# Side-chain substitutions in a minibinder against a phosphohydrolase

The target was a phosphohydrolase from Gammaproteobacteria.

Target sequence: MDLHYWQSQFEAWLGKNHHEQDSAHDIFHFRRVWGTAQKLSTDEDVDWLVVLTACYFHDIVSLPKNHPDRHRSSVLAADAARRILMNDFPAYPEEKLAAVSHAIEAHSFSAHIAPMTSEAKIVQDADRLEALGAIGLARVFAVSGGLGRFAI

Starting binder sequence: GPIEAALEEMNRMVKEYIEEKENDPELKKAFKEAQASPKLKKILEENVLDQLEELKKQYMKKYGITEDEFYEVFREALKNQ

Here is the predicted structure of the unmutated complex.
Amino acid sequence: MDLHYWQSQFEAWLGKNHHEQDSAHDIFHFRRVWGTAQKLSTDEDVDWLVVLTACYFHDIVSLPKNHPDRHRSSVLAADAARRILMNDFPAYPEEKLAAVSHAIEAHSFSAHIAPMTSEAKIVQDADRLEALGAIGLARVFAVSGGLGRFAI
Amino acid sequence: GPIEAALEEMNRMVKEYIEEKENDPELKKAFKEAQASPKLKKILEENVLDQLEELKKQYMKKYGITEDEFYEVFREALKNQ
Repeated sequence: MDLHYWQSQFEAWLGKNHHEQDSAHDIFHFRRVWGTAQKLSTDEDVDWLVVLTACYFHDIVSLPKNHPDRHRSSVLAADAARRILMNDFPAYPEEKLAAVSHAIEAHSFSAHIAPMTSEAKIVQDADRLEALGAIGLARVFAVSGGLGRFAI
Repeated sequence: GPIEAALEEMNRMVKEYIEEKENDPELKKAFKEAQASPKLKKILEENVLDQLEELKKQYMKKYGITEDEFYEVFREALKNQ
């Protein structure tokens, strides 16, 4: 099964089961993170299925910003992803679950878990660039008053 | 009406973004690093345009507003900051 198969399976699962306020918005975010991850590296030694999986599940549990346990969001997301993969994706390679869990846990700086694998570092960088995209949006409209060329 | 509802939501979103992310020292550092790299700067620019296109489509669908009305709402929300 190739990466396109798994990407389609994850998006279908999220569309059916991830009923946050706007599940389509969340799928676009996950898809952008995956797209960014692919632009960051072409290293053939990277397990791109692990990266793909982590990108699509890294933020499926996200506690509110004022929640006392918000720093645990990425650990909770990793646990949820492991359960989903085990229960709903029986063809998923079980030997990759630990690497996926680590990449999800380590993606957030607030969790204080160092990314120890190439996959985790790529996912963290992709999510960090995704956040800078949102800053760029506000800076363009707050400073320049338009969508034209800007210093992002 | 729908334009006013869209503006109320956009005002909240822009305010939260500014409060949370423009004042985050880690994101400020990452932004400077990305601007110093032509590759990362291009990735950031593409990501920003993708996010804006998605936001526009979501607002047009949710509030039944036109593309021009979306940009009017977005510009007005930035004036309120």

All structures and effects on binding described here were computed by a predictive model, and none was measured.

## 1. Glutamine in place of Glu20

In the starting design, the first incumbent, Glu20 of binder helix 1 lay against the target's Lys65 and formed a salt bridge with it. Glutamine in its place was predicted to destabilize the complex, and the incumbent stood. The variant could not be placed reliably on the target. Since glutamine has roughly the shape of glutamate without the charge, loss of the ion pair was the likely cause.

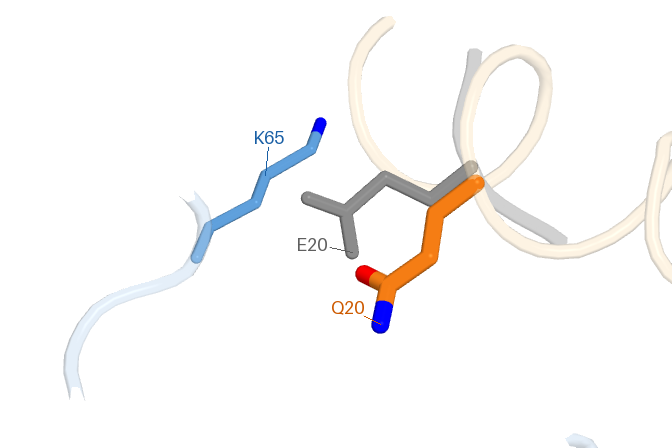
Glutamine in place of binder Glu20 near target Lys65, with the old side chain in gray, the new one in orange and the target in blue. Only one of the repeated predictions is pictured each time, with dashes for its possible hydrogen bonds; only those that persist from model to model count as bonds in the text.

## 2. Tryptophan in place of Ala30

Tryptophan replaced Ala30, a helix 2 residue that only grazed the target's Arg128 and Leu132. The predicted complex was less stable, so alanine stayed. No dependable binding geometry emerged, but the space beside these target residues may have been too shallow for an indole ring.

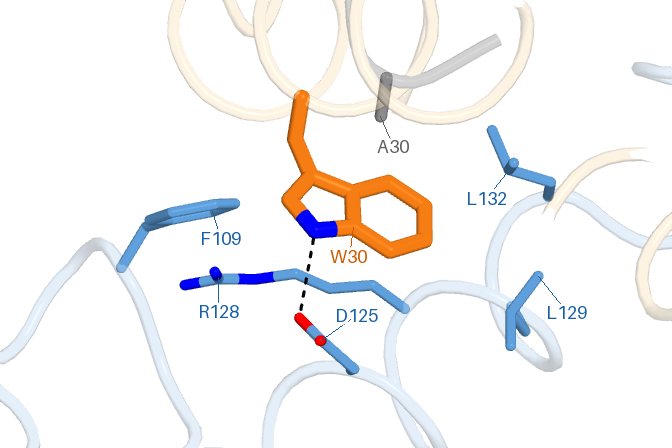
Tryptophan in place of binder Ala30, with target Phe109, Arg128, Leu129 and Leu132.

## 3. Tyrosine in place of Glu54

Glu54, in helix 3, rested on the target's Phe28 and Arg32 and paired with the arginine's charge. Substituting tyrosine left predicted stability essentially unchanged, and the incumbent was kept. The ring lay against target His25 and Phe28, while binder Gln51 gained contact with target Ala134. The new packing plausibly made up for the lost salt bridge.

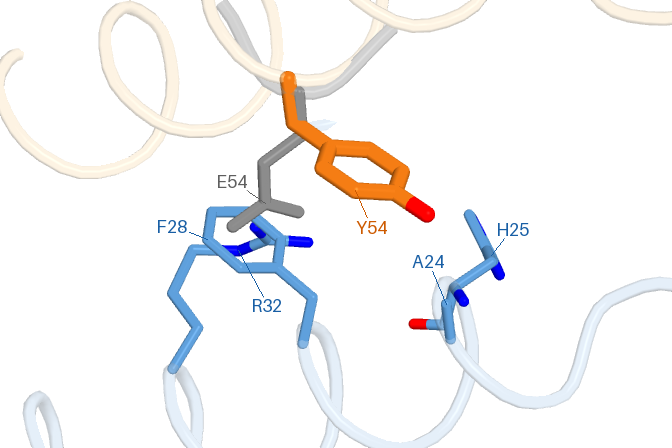
Tyrosine in place of binder Glu54, with target His25, Phe28 and Arg32.

## 4. Glutamate in place of Ile43

Glutamate was put in place of Ile43, which leaned from helix 3 against the target's Lys39. The substitution was predicted to destabilize the complex and was dropped. The variant's position on the target was uncertain. Although an acid beside a lysine can look attractive, isoleucine probably covered the hydrocarbon stem of Lys39, a role that suits a carboxylate poorly.

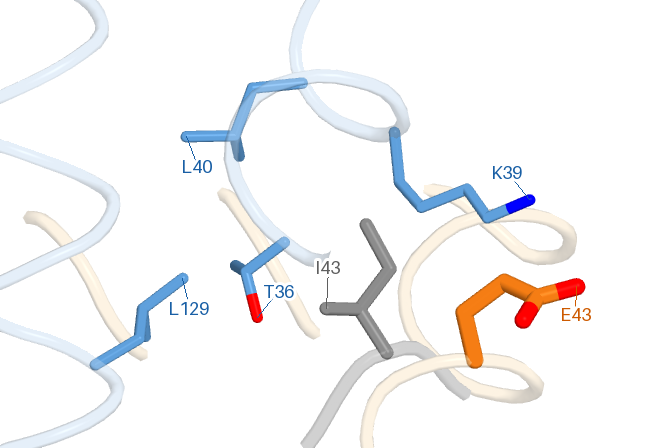
Glutamate in place of binder Ile43, with target Thr36, Lys39, Leu40 and Leu129.

## 5. Tyrosine in place of Asp50

Asp50 of helix 3 made only glancing contact with the target's Arg32. With tyrosine there, predicted stability fell, and aspartate was retained. The modelled arrangement was too doubtful to show new contacts. A negative charge near Arg32 may have helped even without a salt bridge, or the ring may have been too bulky.

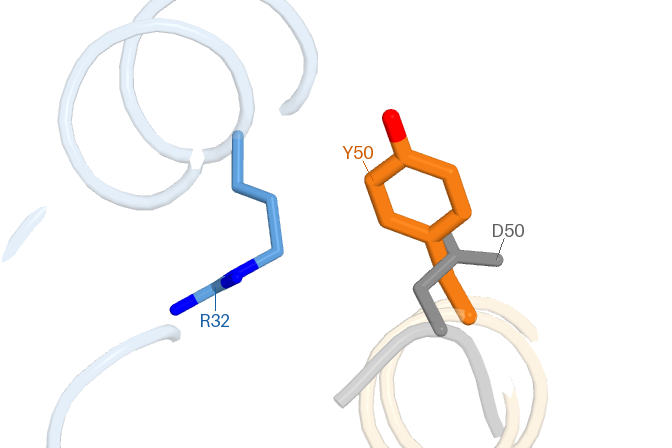
Tyrosine in place of binder Asp50, with target Arg32.

## 6. Tyrosine in place of Glu22

This variant carried tyrosine in place of Glu22, a helix 1 residue that brushed the target's Ile135 and Arg139. It was predicted neither to stabilize nor to destabilize the complex appreciably, and was not adopted. Tyr22 settled against Ile135 as binder Tyr17 lost contact with that residue, suggesting that one interaction had merely been traded for another.

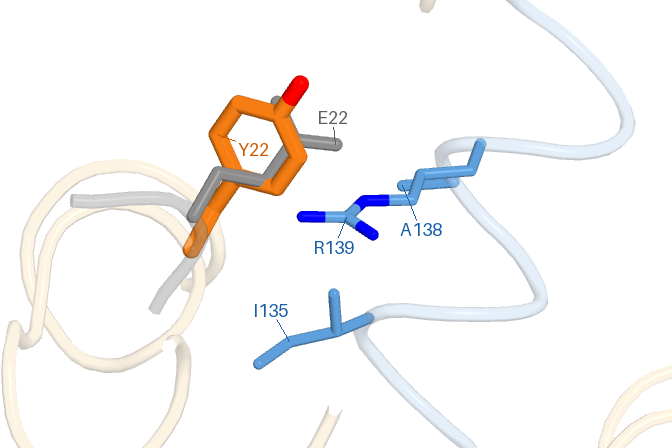
Tyrosine in place of binder Glu22, with target Ile135, Ala138 and Arg139.

## 7. Phenylalanine in place of Val14

Val14, in helix 1, had no consistent contact with the target. Phenylalanine in its place was predicted to stabilize the complex greatly, and the variant became the incumbent.

The ring reached the target's Leu137 and Ala138. Elsewhere, binder Ile18 gained contact with target Ala138 and binder Gln51 with target Ala134, although binder Tyr17 parted from target Ile135. The larger side chain probably bridged a gap that valine could not, shielding a nonpolar patch from water and seating its neighbours more closely.

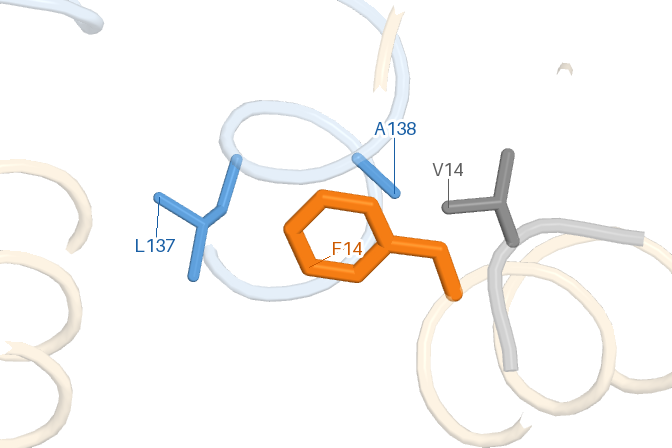
Phenylalanine in place of binder Val14, with target Leu137 and Ala138.

## 8. Glutamate in place of Ile18

One helical turn from Phe14, Ile18 now sat against the target's Ala138 and Arg139. Replacing it with glutamate was predicted to destabilize the complex severely, and isoleucine remained.

Glu18 scarcely reached Arg139, and the binder shifted on the target. Binder Phe14 exchanged target Ala138 for Ile135, which binder Lys21 no longer touched. Binder Tyr17 left target Ala134 for Gly136 and a hydrogen bond to the Leu132 backbone. As at position 43, a nearby positive charge apparently could not repay the loss of nonpolar packing.

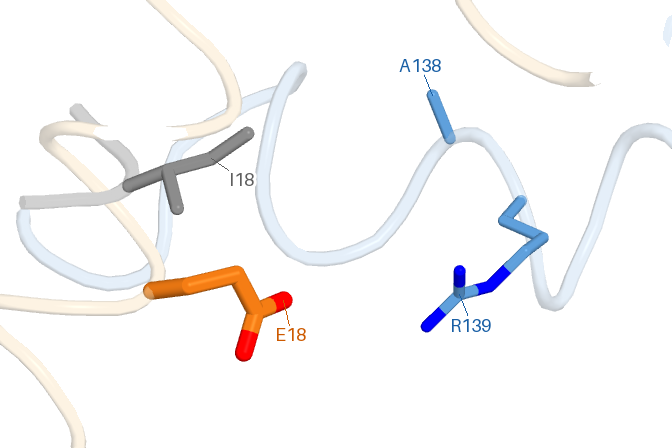
Glutamate in place of binder Ile18, with target Ala138 and Arg139.

## 9. Leucine in place of Phe14

Leucine replaced Phe14, whose ring spanned the target's Leu137 and Ala138. The prediction was for a less stable complex, and the incumbent held. Leu14 touched Ala138 alone, and binder Gln58 lost contact with target Phe28. Hydrophobicity by itself seemed insufficient here, with the reach of the ring needed to engage Leu137.

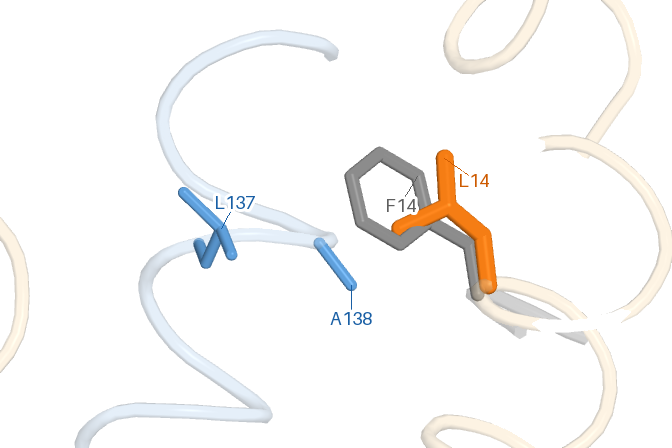
Leucine in place of binder Phe14, with target Leu137 and Ala138.

## 10. Phenylalanine in place of Leu78

Leu78, in helix 4, lay against the target's Ala138 and Phe141. Phenylalanine at this position was predicted to destabilize the complex and was set aside. The ring met target Ala138, Arg139 and Ala142, but binder Ile18 came away from Ala138 and binder Gln58 from target Phe28. The added bulk may have competed for a surface that helix 1 already covered.

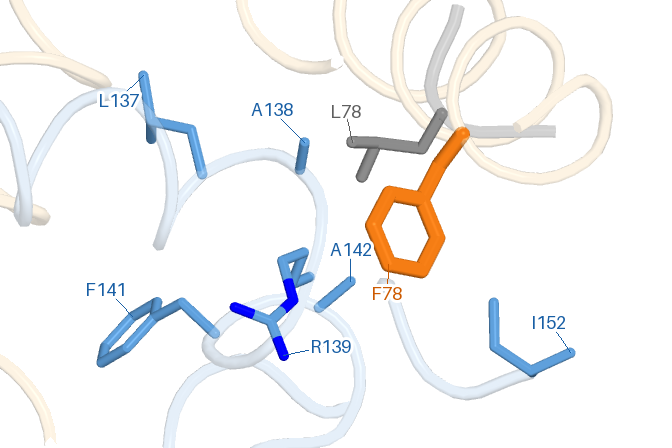
Phenylalanine in place of binder Leu78, with target Ala138, Arg139, Phe141 and Ala142.

## 11. Leucine in place of Phe74

Also in helix 4, leucine was substituted for Phe74, which rested on the target's Leu137. Computed stability declined, leaving the incumbent in place. Leu74 contacted target Ile152 instead, as did the neighbouring binder residue Arg75. These interactions were apparently poor compensation for an aromatic ring over Leu137.

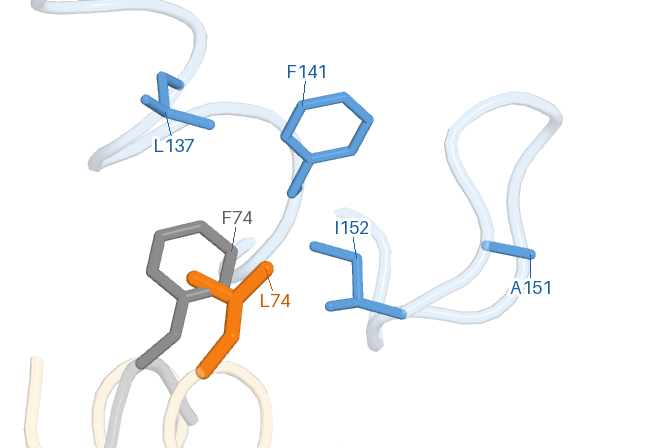
Leucine in place of binder Phe74, with target Leu137, Phe141 and Ile152.

## 12. Threonine in place of Ile43

In the incumbent, Ile43 touched both Lys39 and Leu40 of the target. Threonine in its place was predicted to destabilize the complex strongly and was not carried forward. No trustworthy bound arrangement was obtained. Threonine is branched like isoleucine but shorter and polar, so this result, together with that for glutamate, pointed to a need for substantial hydrocarbon surface here.

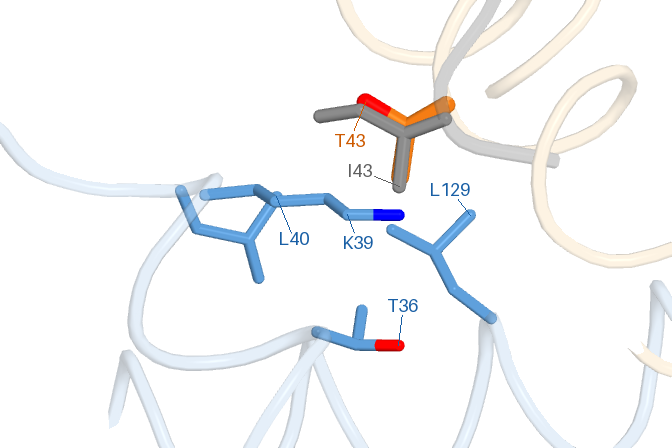
Threonine in place of binder Ile43, with target Thr36, Lys39, Leu40 and Leu129.

## 13. Aspartate in place of Glu54

Glu54 still lay on the target's Phe28 in the incumbent but no longer paired with Arg32. Shortening it to aspartate was predicted to stabilize the complex, and this variant, carrying Phe14 and Asp54, became the incumbent.

Asp54 kept the Phe28 contact and formed a salt bridge with Arg32, while binder Gln58 gained contact with target His25. With one methylene fewer, aspartate probably held its charge in a better position and gave up less flexibility on pairing.

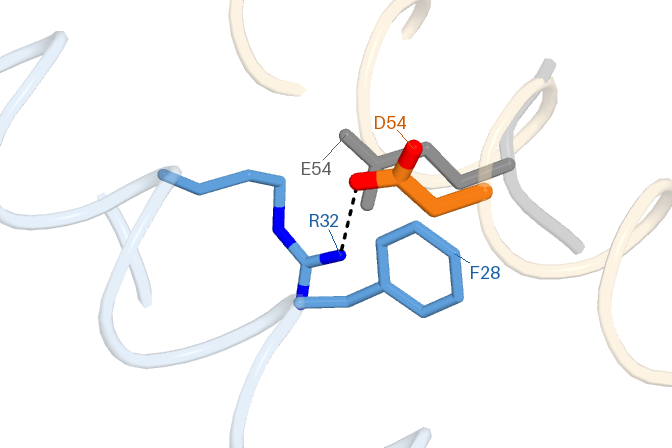
Aspartate in place of binder Glu54, with target Phe28 and Arg32.

## 14. Tyrosine in place of Phe14

Tyrosine in place of Phe14 added a hydroxyl to the ring covering the target's Leu137 and Ala138. This was predicted to destabilize the complex, so phenylalanine was kept. Tyr14 retained only Ala138. Binder Leu52 and Phe74 picked up target Phe141, and binder Leu78 lost target Val140. The hydroxyl may have fitted poorly in these nonpolar surroundings and turned the ring away from Leu137, the contact that leucine had also lacked.

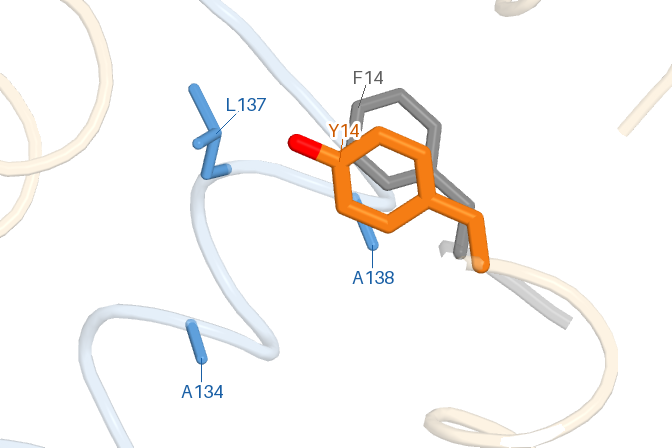
Tyrosine in place of binder Phe14, with target Ala134, Leu137 and Ala138.

## 15. Tyrosine in place of Phe74

Tyrosine next replaced Phe74, whose ring lay against the target's Leu137. The predicted complex was more stable, and Tyr74 joined Phe14 and Asp54 in a new incumbent. The residue stayed on Leu137 and also formed a hydrogen bond to its backbone. The contrast with position 14 suggested that an added hydroxyl paid its way when it found a partner and left the ring's packing intact.

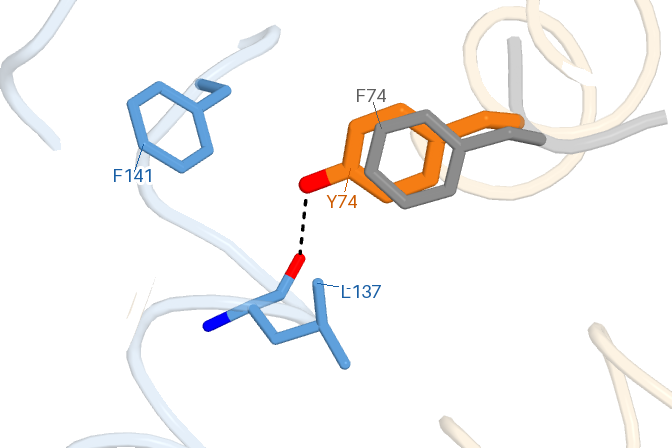
Tyrosine in place of binder Phe74, with target Leu137 and Phe141.

## 16. Methionine in place of Gln51

Gln51, in helix 3, touched the target's Arg32 and Ala134 and was hydrogen-bonded to the backbone of Glu130. Methionine in its place made little difference to predicted stability, and glutamine stayed. Met51 lacked the hydrogen bond but extended the packing to target Gly133 and Leu137, while binder Lys39 ceased to rest against target Leu40. Broader nonpolar contact seemed to balance the losses.

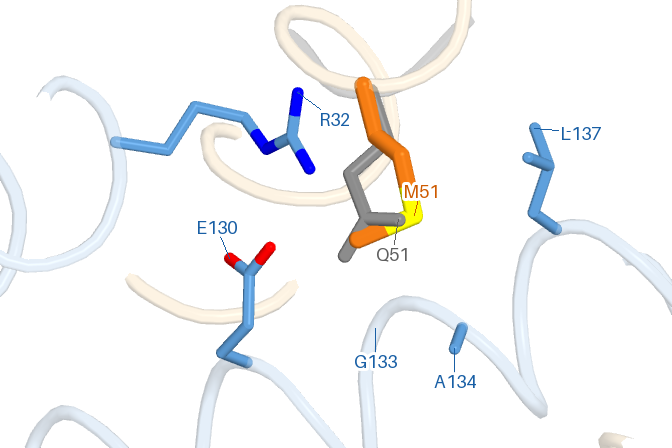
Methionine in place of binder Gln51, with target Arg32, Glu130, Gly133, Ala134 and Leu137.

## 17. Tyrosine in place of Asn47

Tyrosine was introduced in place of Asn47, which formed a hydrogen bond from helix 3 to the target's Glu130. A large destabilization was predicted, and the incumbent was retained. The variant had no well-defined placement on the target. The much larger side chain probably both broke the hydrogen bond and crowded a closely fitted part of the interface.

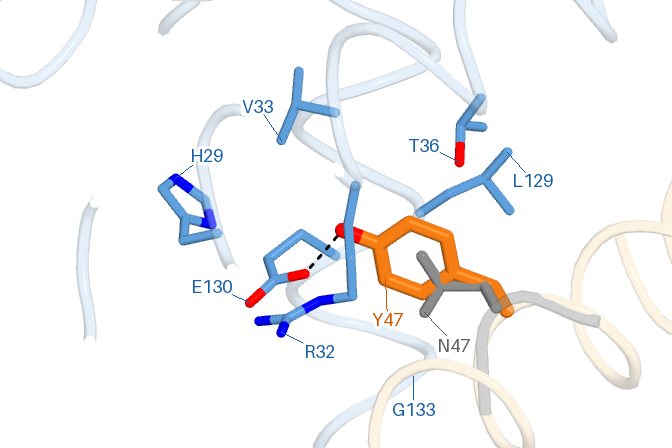
Tyrosine in place of binder Asn47, with target Arg32, Thr36, Leu129, Glu130 and Gly133.

## 18. Valine in place of Leu78

By this stage Leu78 only skimmed the target's Leu137 and Ala138. With valine in its place, the complex was predicted to be about as stable as before, and the incumbent stood. Val78 made contact with target Val140. Taken with the phenylalanine variant, this suggested a peripheral position that accepted a smaller side chain more readily than a larger one.

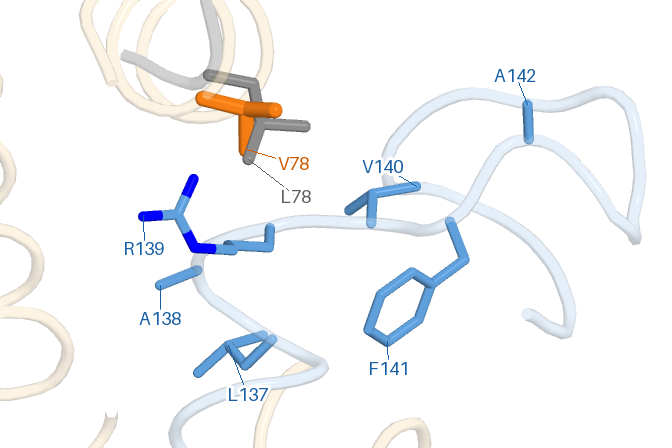
Valine in place of binder Leu78, with target Leu137, Ala138 and Val140.

## The final design and what the predictions favored

The best design carried phenylalanine in place of Val14, aspartate in place of Glu54 and tyrosine in place of Phe74. Its complex was predicted to be far more stable than that of the starting design.

Final binder sequence: GPIEAALEEMNRMFKEYIEEKENDPELKKAFKEAQASPKLKKILEENVLDQLEDLKKQYMKKYGITEDEFYEVYREALKNQ

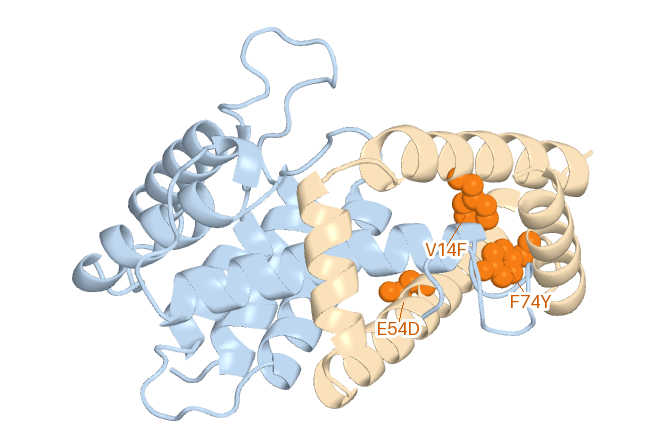
The whole final complex, with the target in pale blue, the binder in pale orange and the side chains that differ from the start as orange spheres.

The predictions favored a binder that covered the target helix around Leu137 and Ala138 with well-fitted hydrophobic side chains. Phenylalanine at binder position 14 reached both residues, isoleucine at 18 lay over Ala138 and Arg139, and tyrosine at 74 combined packing on Leu137 with a hydrogen bond to its backbone.

Along binder helix 3, they favored nonpolar Ile43 against target Lys39 and Leu40, compact Asn47 bonded to target Glu130, and short acids at 50 and 54 beside target Arg32. In the starting design, they also preferred glutamate to glutamine at position 20, near target Lys65, although that contact was absent from the final interface. Binder positions 22 and 51 were more permissive, accepting tyrosine and methionine respectively.

The predictions disfavored large rings at binder positions 30, 47, 50 and 78, leucine in place of the rings at 14 and 74, and a hydroxyl on the ring at 14. They also weighed against polar or acidic replacements for Ile18 and Ile43, even with a positively charged target residue alongside.